# A nanobody against a DUF190 domain-containing protein from Deinococcus

Target sequence: MTWLDAVLLKVYLGATDHIHGESASDWLLQRAKAAGLRGATVTQGSLGFGPDGVLRRAALFHFAQNLPVIVELVDEAAAIDSFLSGVTPELPASTLITTQHVQTLQRTP

Starting nanobody, numbered sequentially along the chain: DVQLVESGGGLVQAGGSLGLSCAASGTISDNNVMGWYRQAPGKQREMVATSYNLLGTEYADSAKGRFTISRDNAKNTVYLQMNSLKPEDTAVYYCNYMELDPRLRRTEYWGQGTQVTVSS

Here is the predicted structure of the unmutated complex.
Amino acid sequence: MTWLDAVLLKVYLGATDHIHGESASDWLLQRAKAAGLRGATVTQGSLGFGPDGVLRRAALFHFAQNLPVIVELVDEAAAIDSFLSGVTPELPASTLITTQHVQTLQRTP
Amino acid sequence: DVQLVESGGGLVQAGGSLGLSCAASGTISDNNVMGWYRQAPGKQREMVATSYNLLGTEYADSAKGRFTISRDNAKNTVYLQMNSLKPEDTAVYYCNYMELDPRLRRTEYWGQGTQVTVSS
Repeated sequence: MTWLDAVLLKVYLGATDHIHGESASDWLLQRAKAAGLRGATVTQGSLGFGPDGVLRRAALFHFAQNLPVIVELVDEAAAIDSFLSGVTPELPASTLITTQHVQTLQRTP
Repeated sequence: DVQLVESGGGLVQAGGSLGLSCAASGTISDNNVMGWYRQAPGKQREMVATSYNLLGTEYADSAKGRFTISRDNAKNTVYLQMNSLKPEDTAVYYCNYMELDPRLRRTEYWGQGTQVTVSS
């Protein structure tokens, strides 16, 4: 068993944001899968705001809102760096993007 | 096809400073990673410092606080400023250029190496 250094990338999007006619989170996830990244997850927030400062919350009734979603990606630093370099031109300039160092456990039978 | 030319090595006394540079030429990707590795006699080559395209810089523990990597993207050149040098920093220093295509296939290029010798 070995702990490997990796990077956790978080990209904050709105649930109703679109890129090339697709949901922005779906677009990003499909790009990550096509690139062969080790893992990707979309998490939807119930309440929050992004760089535009507009507070968004889950609708309790019939009103939908552009809730914040987080696309989380994990891979080695070089893969994340290359992936991010390829997708940032398509993202709005104000998109919140964060990284943090993590370790992933590589297990052998 | 990328060619790397390192310069700046030499002999320096312990506690001194030395700057390395590496110019990349040829078919240069907009999205590349450049860095410095070193290999002391009888040891494995090890990362010293890496300058990512977007993720910033990474340093080996032995380099933190003493070494600084920087890039001039207009010149496709990476620099390593080495301060407070110690005899254990004696090694051949190699420039590394790495790029990944959209399917994350890795292509790497290495310089010829430049000797750094730190005398006590």

Every structure here is a computed model, and every statement about binding is a computational prediction, not a measurement.

## Candidate 1

In the starting nanobody, Asn53 (CDR2) makes a backbone hydrogen bond to target Asp81 and another hydrogen bond to target Ser85. In CDR3, Leu100 rests on target Ala78 and Ser82, while Pro102 only grazes target Ala35. Should I expect Asn53Ile/Leu100Ile/Pro102Tyr to boost binding?

No, expect no real change; the working design stays as it is. Ile53 keeps the backbone bond to Asp81 and swaps the hydrogen bond to Ser85 for nonpolar contact. Ile100 still reaches Ser82, but Tyr102 finds no lasting partner, and binder Asn31 lets go of Ser85. Gains and losses may simply offset each other.

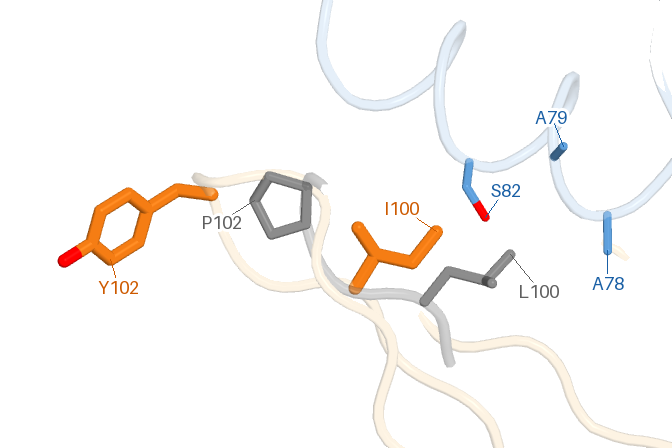
Leu100Ile and Pro102Tyr near target Ala78, Ala79 and Ser82, with the old side chains gray, the new ones orange and the target residues blue. In every panel, a dashed line is a polar contact in that particular model; the text goes by what most predictions agree on, which may be fewer bonds.

## Candidate 2

Leu100, in CDR3, lies against target Ala78 and Ser82. What happens to affinity for the target when Leu100Asp is introduced into the binder?

Affinity is predicted to fall, and the replacement is dropped. The model no longer places residue 100 with confidence, so no new contacts can be read. The likely reason is that a charged side chain is a poor substitute for a greasy one beside an alanine.

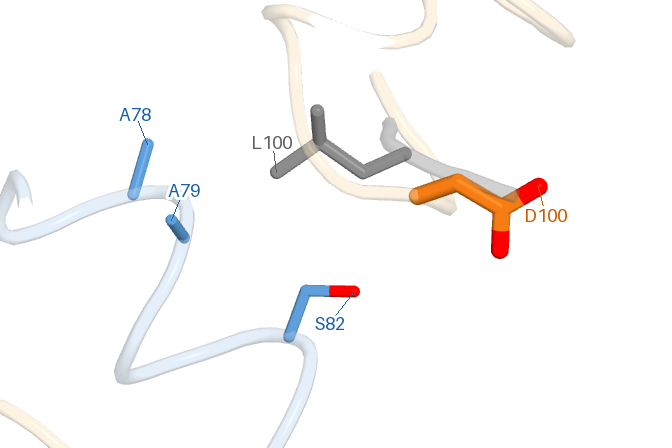
Leu100Asp near target Ala78, Ala79 and Ser82.

## Candidate 3

Leu55 (CDR2) touches target Ala77, Ile80 and Asp81, and its backbone hydrogen-bonds to Asp81. Leu100 contacts Ala78 and Ser82, and Arg106 (CDR3) forms a salt bridge with target Glu76. Is the Leu55Ile/Leu100Met/Arg106Ser variant worse at binding the target than the working design?

Yes, it is predicted to be worse, and the working design stands. None of the three new residues is placed reliably. Serine cannot carry the positive charge that paired with Glu76, which probably hurts, but the three changes cannot be separated here.

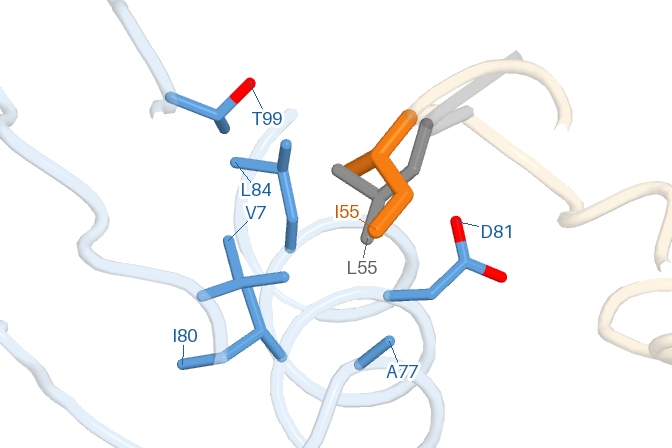
Leu55Ile near target Val7, Ala77, Ile80, Asp81, Leu84 and Thr99.

## Candidate 4

Arg106 pairs with target Glu76 through a salt bridge. Predict the outcome of Arg106Ser, on its own, on complex formation with the target.

Complex formation is predicted to be disfavoured, so arginine stays. Ser106 has no dependable position in the model. With nothing else altered, the drop belongs to this replacement, and the lost charge pairing is the likely cause.

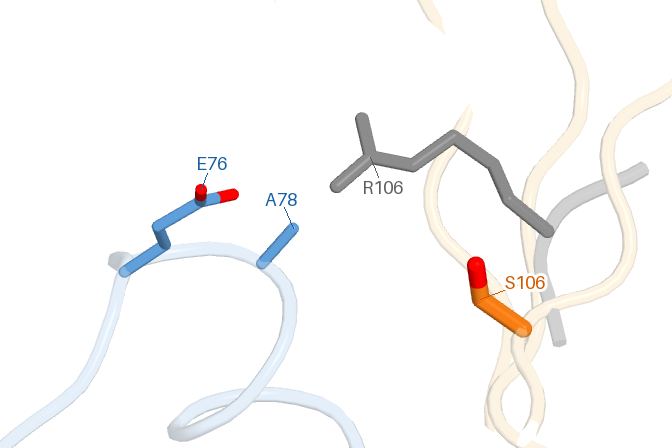
Arg106Ser near target Glu76 and Ala78.

## Candidate 5

Val33 (CDR1) just grazes target Asp81. Asn53 bonds to Asp81 through its backbone and also hydrogen-bonds to Ser85. Leu104 (CDR3) sits against target Ala35, Leu37 and Ala79. Explain what Val33Ile/Asn53Ile/Leu104Gly does to the binding of the binder.

It is predicted to enhance binding by a large margin, and all three replacements are carried forward. Ile33 now contacts both Ala78 and Asp81. Ile53 keeps its backbone bond and adds nonpolar contact with Asp81 and Ser85. Gly104 scarcely meets Ala35, and Asn31 loses Ser85. The larger side chain at 33 may help, but the trio arrived together and the credit cannot be divided.

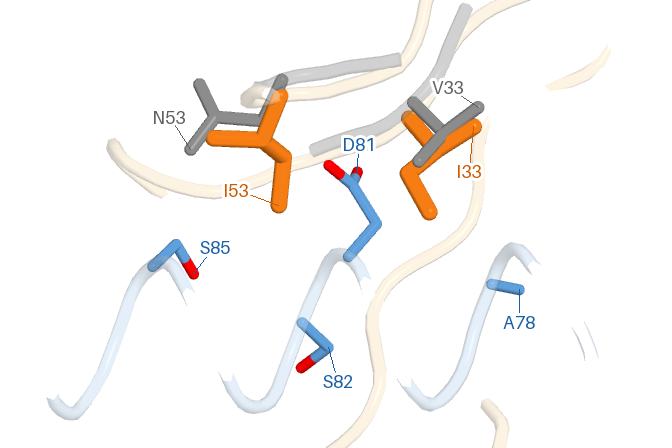
Val33Ile and Asn53Ile near target Ala78, Asp81, Ser82 and Ser85.

## Candidate 6

In the new working design, Ile33 contacts Ala78 and Asp81. Leu55 contacts Ala77 and Asp81 and keeps its backbone bond to Asp81, while Leu100 leans on Ala79 and Ser82. What verdict would you give Ile33Thr/Leu55Ile/Leu100Trp for binding the target?

Unfavourable; binding is predicted to go down sharply, and nothing is kept. All three new residues lack a trustworthy placement. Threonine is more polar than isoleucine and may suit Ala78 less well, though no single change can be blamed.

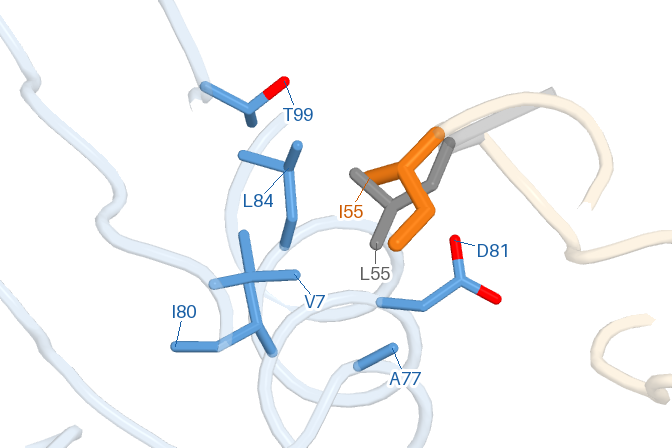
Leu55Ile near target Val7, Ala77, Ile80, Asp81, Leu84 and Thr99.

## Candidate 7

Tyr52 (CDR2) covers Ala77 and Asp81. Leu54 (CDR2) bonds to Asp81 through its backbone and touches target Leu84 and Ser85. Arg106 holds its salt bridge to Glu76. Should I expect Tyr52Gln/Leu54Val/Arg106Lys to boost binding?

No, expect a steep decline; the working design is unchanged. The model offers no reliable position for any of the three. Lysine keeps the positive charge, so charge loss is not the explanation. Glutamine lacks tyrosine's aromatic ring, which may matter, but the changes are entangled.

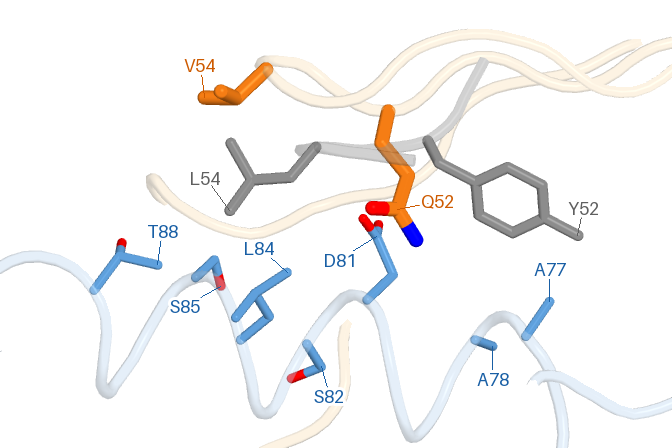
Tyr52Gln and Leu54Val, laid onto the earlier design's pose, near target Ala77, Ala78, Asp81, Ser82, Leu84, Ser85 and Thr88.

## Candidate 8

Tyr52 again lies against Ala77 and Asp81. What happens to affinity for the target when Tyr52Arg alone is introduced into the binder?

Affinity is predicted to fall a long way, and tyrosine is retained. Arg52 cannot be placed with confidence. Its positive charge might have been expected to suit Asp81, so the result suggests that the aromatic surface is worth more here than a charge.

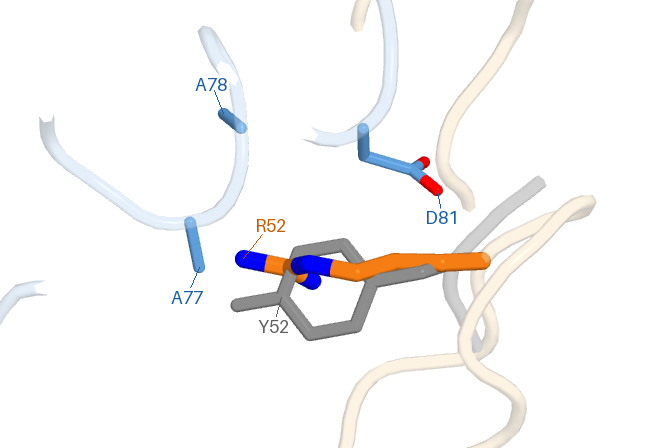
Tyr52Arg, laid onto the earlier design's pose, near target Ala77, Ala78 and Asp81.

## Candidate 9

Leu55 contacts Ala77 and Asp81, with a backbone bond to the latter. Leu100 meets Ala79 and Ser82, and Gly104 scarcely meets Ala35. Is the Leu55Phe/Leu100Phe/Gly104Lys variant worse at binding the target than the working design?

No, it is predicted to be roughly equivalent, and it is not adopted. Phe55 keeps the old contacts and adds Ile80 and Thr99; Phe100 adds Ala78. Lys104 has no steady partner, while binder Arg105 gains a salt bridge to target Asp75. Why these extra contacts bring no advantage is not clear from the model.

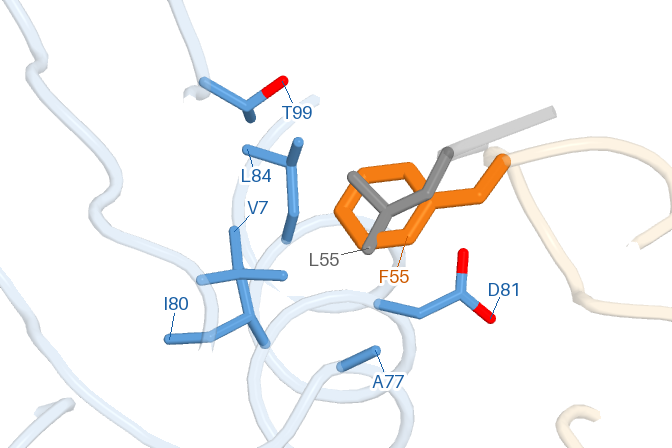
Leu55Phe near target Val7, Ala77, Ile80, Asp81, Leu84 and Thr99.

## Candidate 10

Pro102 and Arg103 (CDR3) both skim target Ala34 and Ala35, and Arg106 is salt-bridged to Glu76. Predict the outcome of Pro102Met/Arg103Val/Arg106Ile on complex formation with the target.

Complex formation is predicted to be strongly disfavoured, and the variant is set aside. Met102 and Ile106 have no lasting contacts, Val103 skims the same two alanines, and Leu100 loses Ala79. Isoleucine cannot form a salt bridge, a probable part of the loss, although the other changes may contribute.

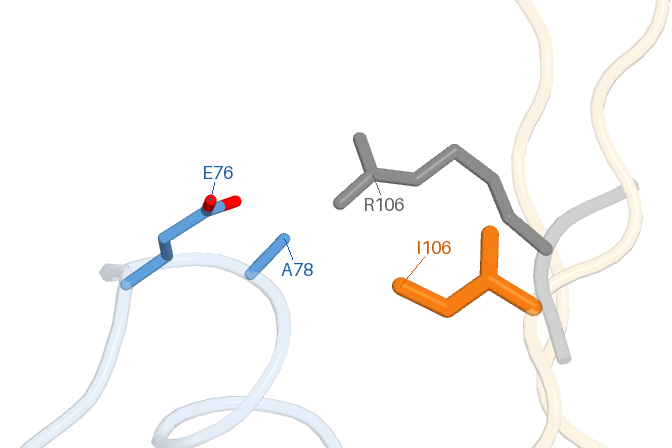
Arg106Ile near target Glu76 and Ala78.

## Candidate 11

Ile33 touches Ala78 and Asp81. Explain what Ile33Glu, made alone, does to the binding of the binder.

It is predicted to impair binding severely, so isoleucine remains. Glu33 has no confident position. The likely trouble is a negative charge that suits neither nonpolar Ala78 nor the like-charged Asp81.

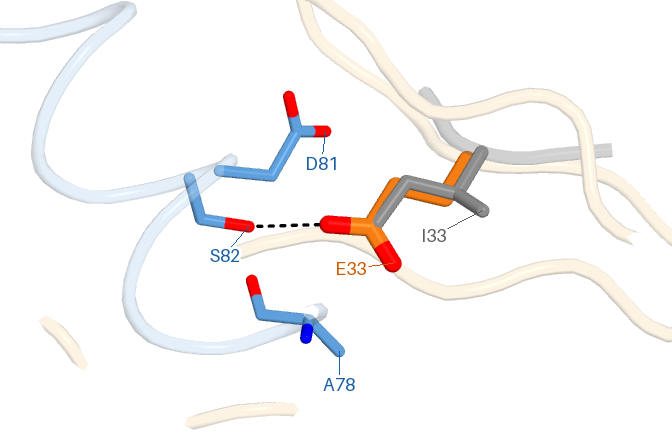
Ile33Glu near target Ala78, Asp81 and Ser82.

## Candidate 12

The same Ile33, with the same two neighbours, is now shortened slightly. What verdict would you give Ile33Val for binding the target?

Unfavourable; binding is predicted to go down, though less drastically than with glutamate, and the replacement is not kept. Val33 still touches Ala78 and Asp81, and Asn31 even gains hydrogen bonds to Ser82, Ser85 and the backbone of target Gly86. The contacts therefore do not explain the drop; valine's smaller size may play a part.

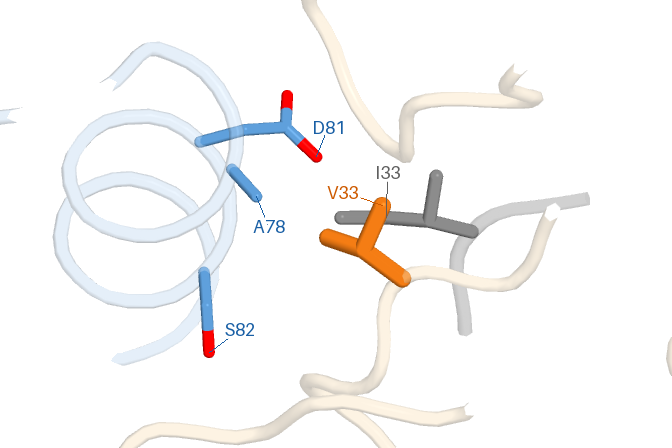
Ile33Val near target Ala78, Asp81 and Ser82.

## Candidate 13

Ile33 contacts Ala78 and Asp81. Ile53 and Leu54 each bond to Asp81 through the backbone; Ile53 also touches Asp81 and Ser85, and Leu54 touches Leu84 and Ser85. Should I expect Ile33Val/Ile53Ser/Leu54Val to boost binding?

No, expect a large decline, with nothing carried forward. Val33 now only skims Asp81. Ser53 keeps its backbone bond and hydrogen-bonds to Ser85, and Val54 retains its contacts. Less nonpolar bulk may be to blame, but the surviving contacts do not account for so large a fall.

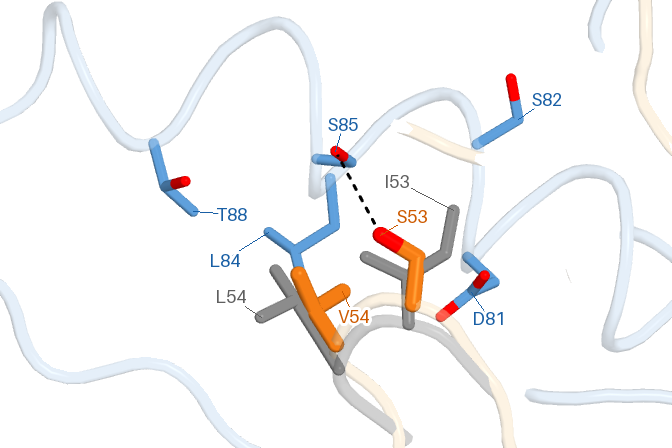
Ile53Ser and Leu54Val near target Asp81, Ser82, Leu84, Ser85 and Thr88.

## Candidate 14

Ile33 contacts Ala78 and Asp81; Leu54 holds its backbone bond to Asp81 and touches Leu84 and Ser85; Arg103 skims Ala34 and Ala35. What happens to affinity for the target when Ile33Lys/Leu54His/Arg103Thr is introduced into the binder?

Affinity is predicted to fall heavily, and the working design holds. No new residue is placed with confidence. Lysine and histidine are more polar than the residues they replace, a plausible handicap beside Ala78 and Leu84, but the shares cannot be separated.

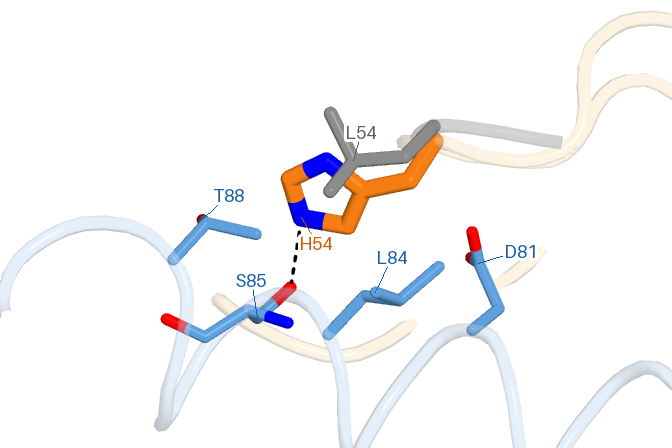
Leu54His near target Asp81, Leu84, Ser85 and Thr88.

## Candidate 15

Leu100 rests on Ala79 and Ser82. Is the Leu100Ile variant worse at binding the target than the working design?

No, it is predicted to be better, and Ile100 joins the working design. The new side chain touches Ala78 and Ser82. Leucine and isoleucine are equally greasy and alike in size, so the difference may lie in shape, though the contacts alone do not settle it.

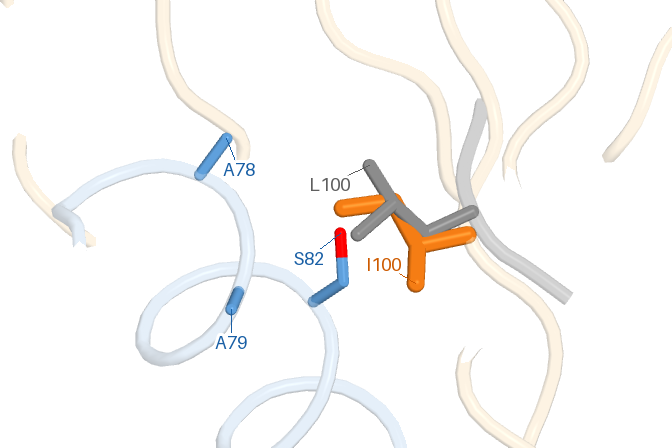
Leu100Ile near target Ala78, Ala79 and Ser82.

## Candidate 16

Tyr52 now covers Ala77, Ala78 and Asp81. Met98 (CDR3) brushes Ala78, and Ile100 contacts Ala78 and Ser82. Predict the outcome of Tyr52Gly/Met98Leu/Ile100Thr on complex formation with the target.

Complex formation is predicted to be strongly disfavoured, and all three are rejected. None of the new residues has a dependable position. Glycine has no side chain to replace tyrosine's ring, a likely contributor, but the effects are not separated.

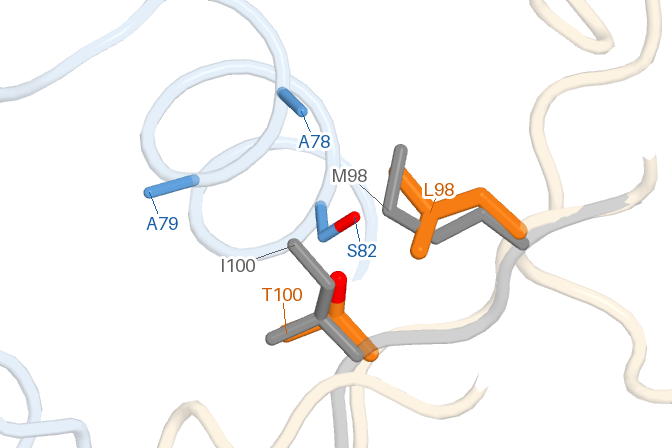
Met98Leu and Ile100Thr, laid onto the earlier design's pose, near target Ala78, Ala79 and Ser82.

## The best design and what the target wants

The best design overall is candidate 15. It carries Val33Ile, Asn53Ile, Leu100Ile and Leu104Gly, and is predicted to bind far better than the starting nanobody, with moderate confidence in the interface.

Best design: DVQLVESGGGLVQAGGSLGLSCAASGTISDNNIMGWYRQAPGKQREMVATSYILLGTEYADSAKGRFTISRDNAKNTVYLQMNSLKPEDTAVYYCNYMEIDPRGRRTEYWGQGTQVTVSS

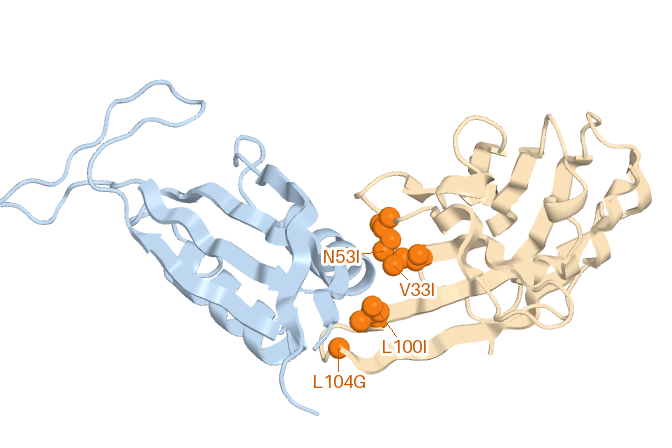
The whole final complex, with the target pale blue, the binder pale orange and the side chains that differ from the start shown as orange spheres.

The predictions favor a mostly nonpolar binder surface against the target's alanine-rich helix, around Ala77, Ala78, Asp81 and Ser82. Position 33 favors isoleucine: valine alone is worse, and glutamate alone is much worse. Position 100 also favors isoleucine, while aspartate there is harmful. Position 52 favors tyrosine; arginine fails alone, and glutamine and glycine fail in company.

At the edge, position 106 favors arginine facing Glu76. Serine alone weakens predicted binding, and lysine's poor showing came alongside other changes, so its own effect is unknown.

Other lessons are softer. Leucine at 54 and 55 looks worth keeping, though neither was tested alone, and phenylalanine at 55 was tolerated in company. Isoleucine at 53 and glycine at 104 belong to the best design, but their separate contributions are unresolved. Above all, the predictions advise against putting charge at 33, 52 or 100, and against counting contacts as proof of better binding.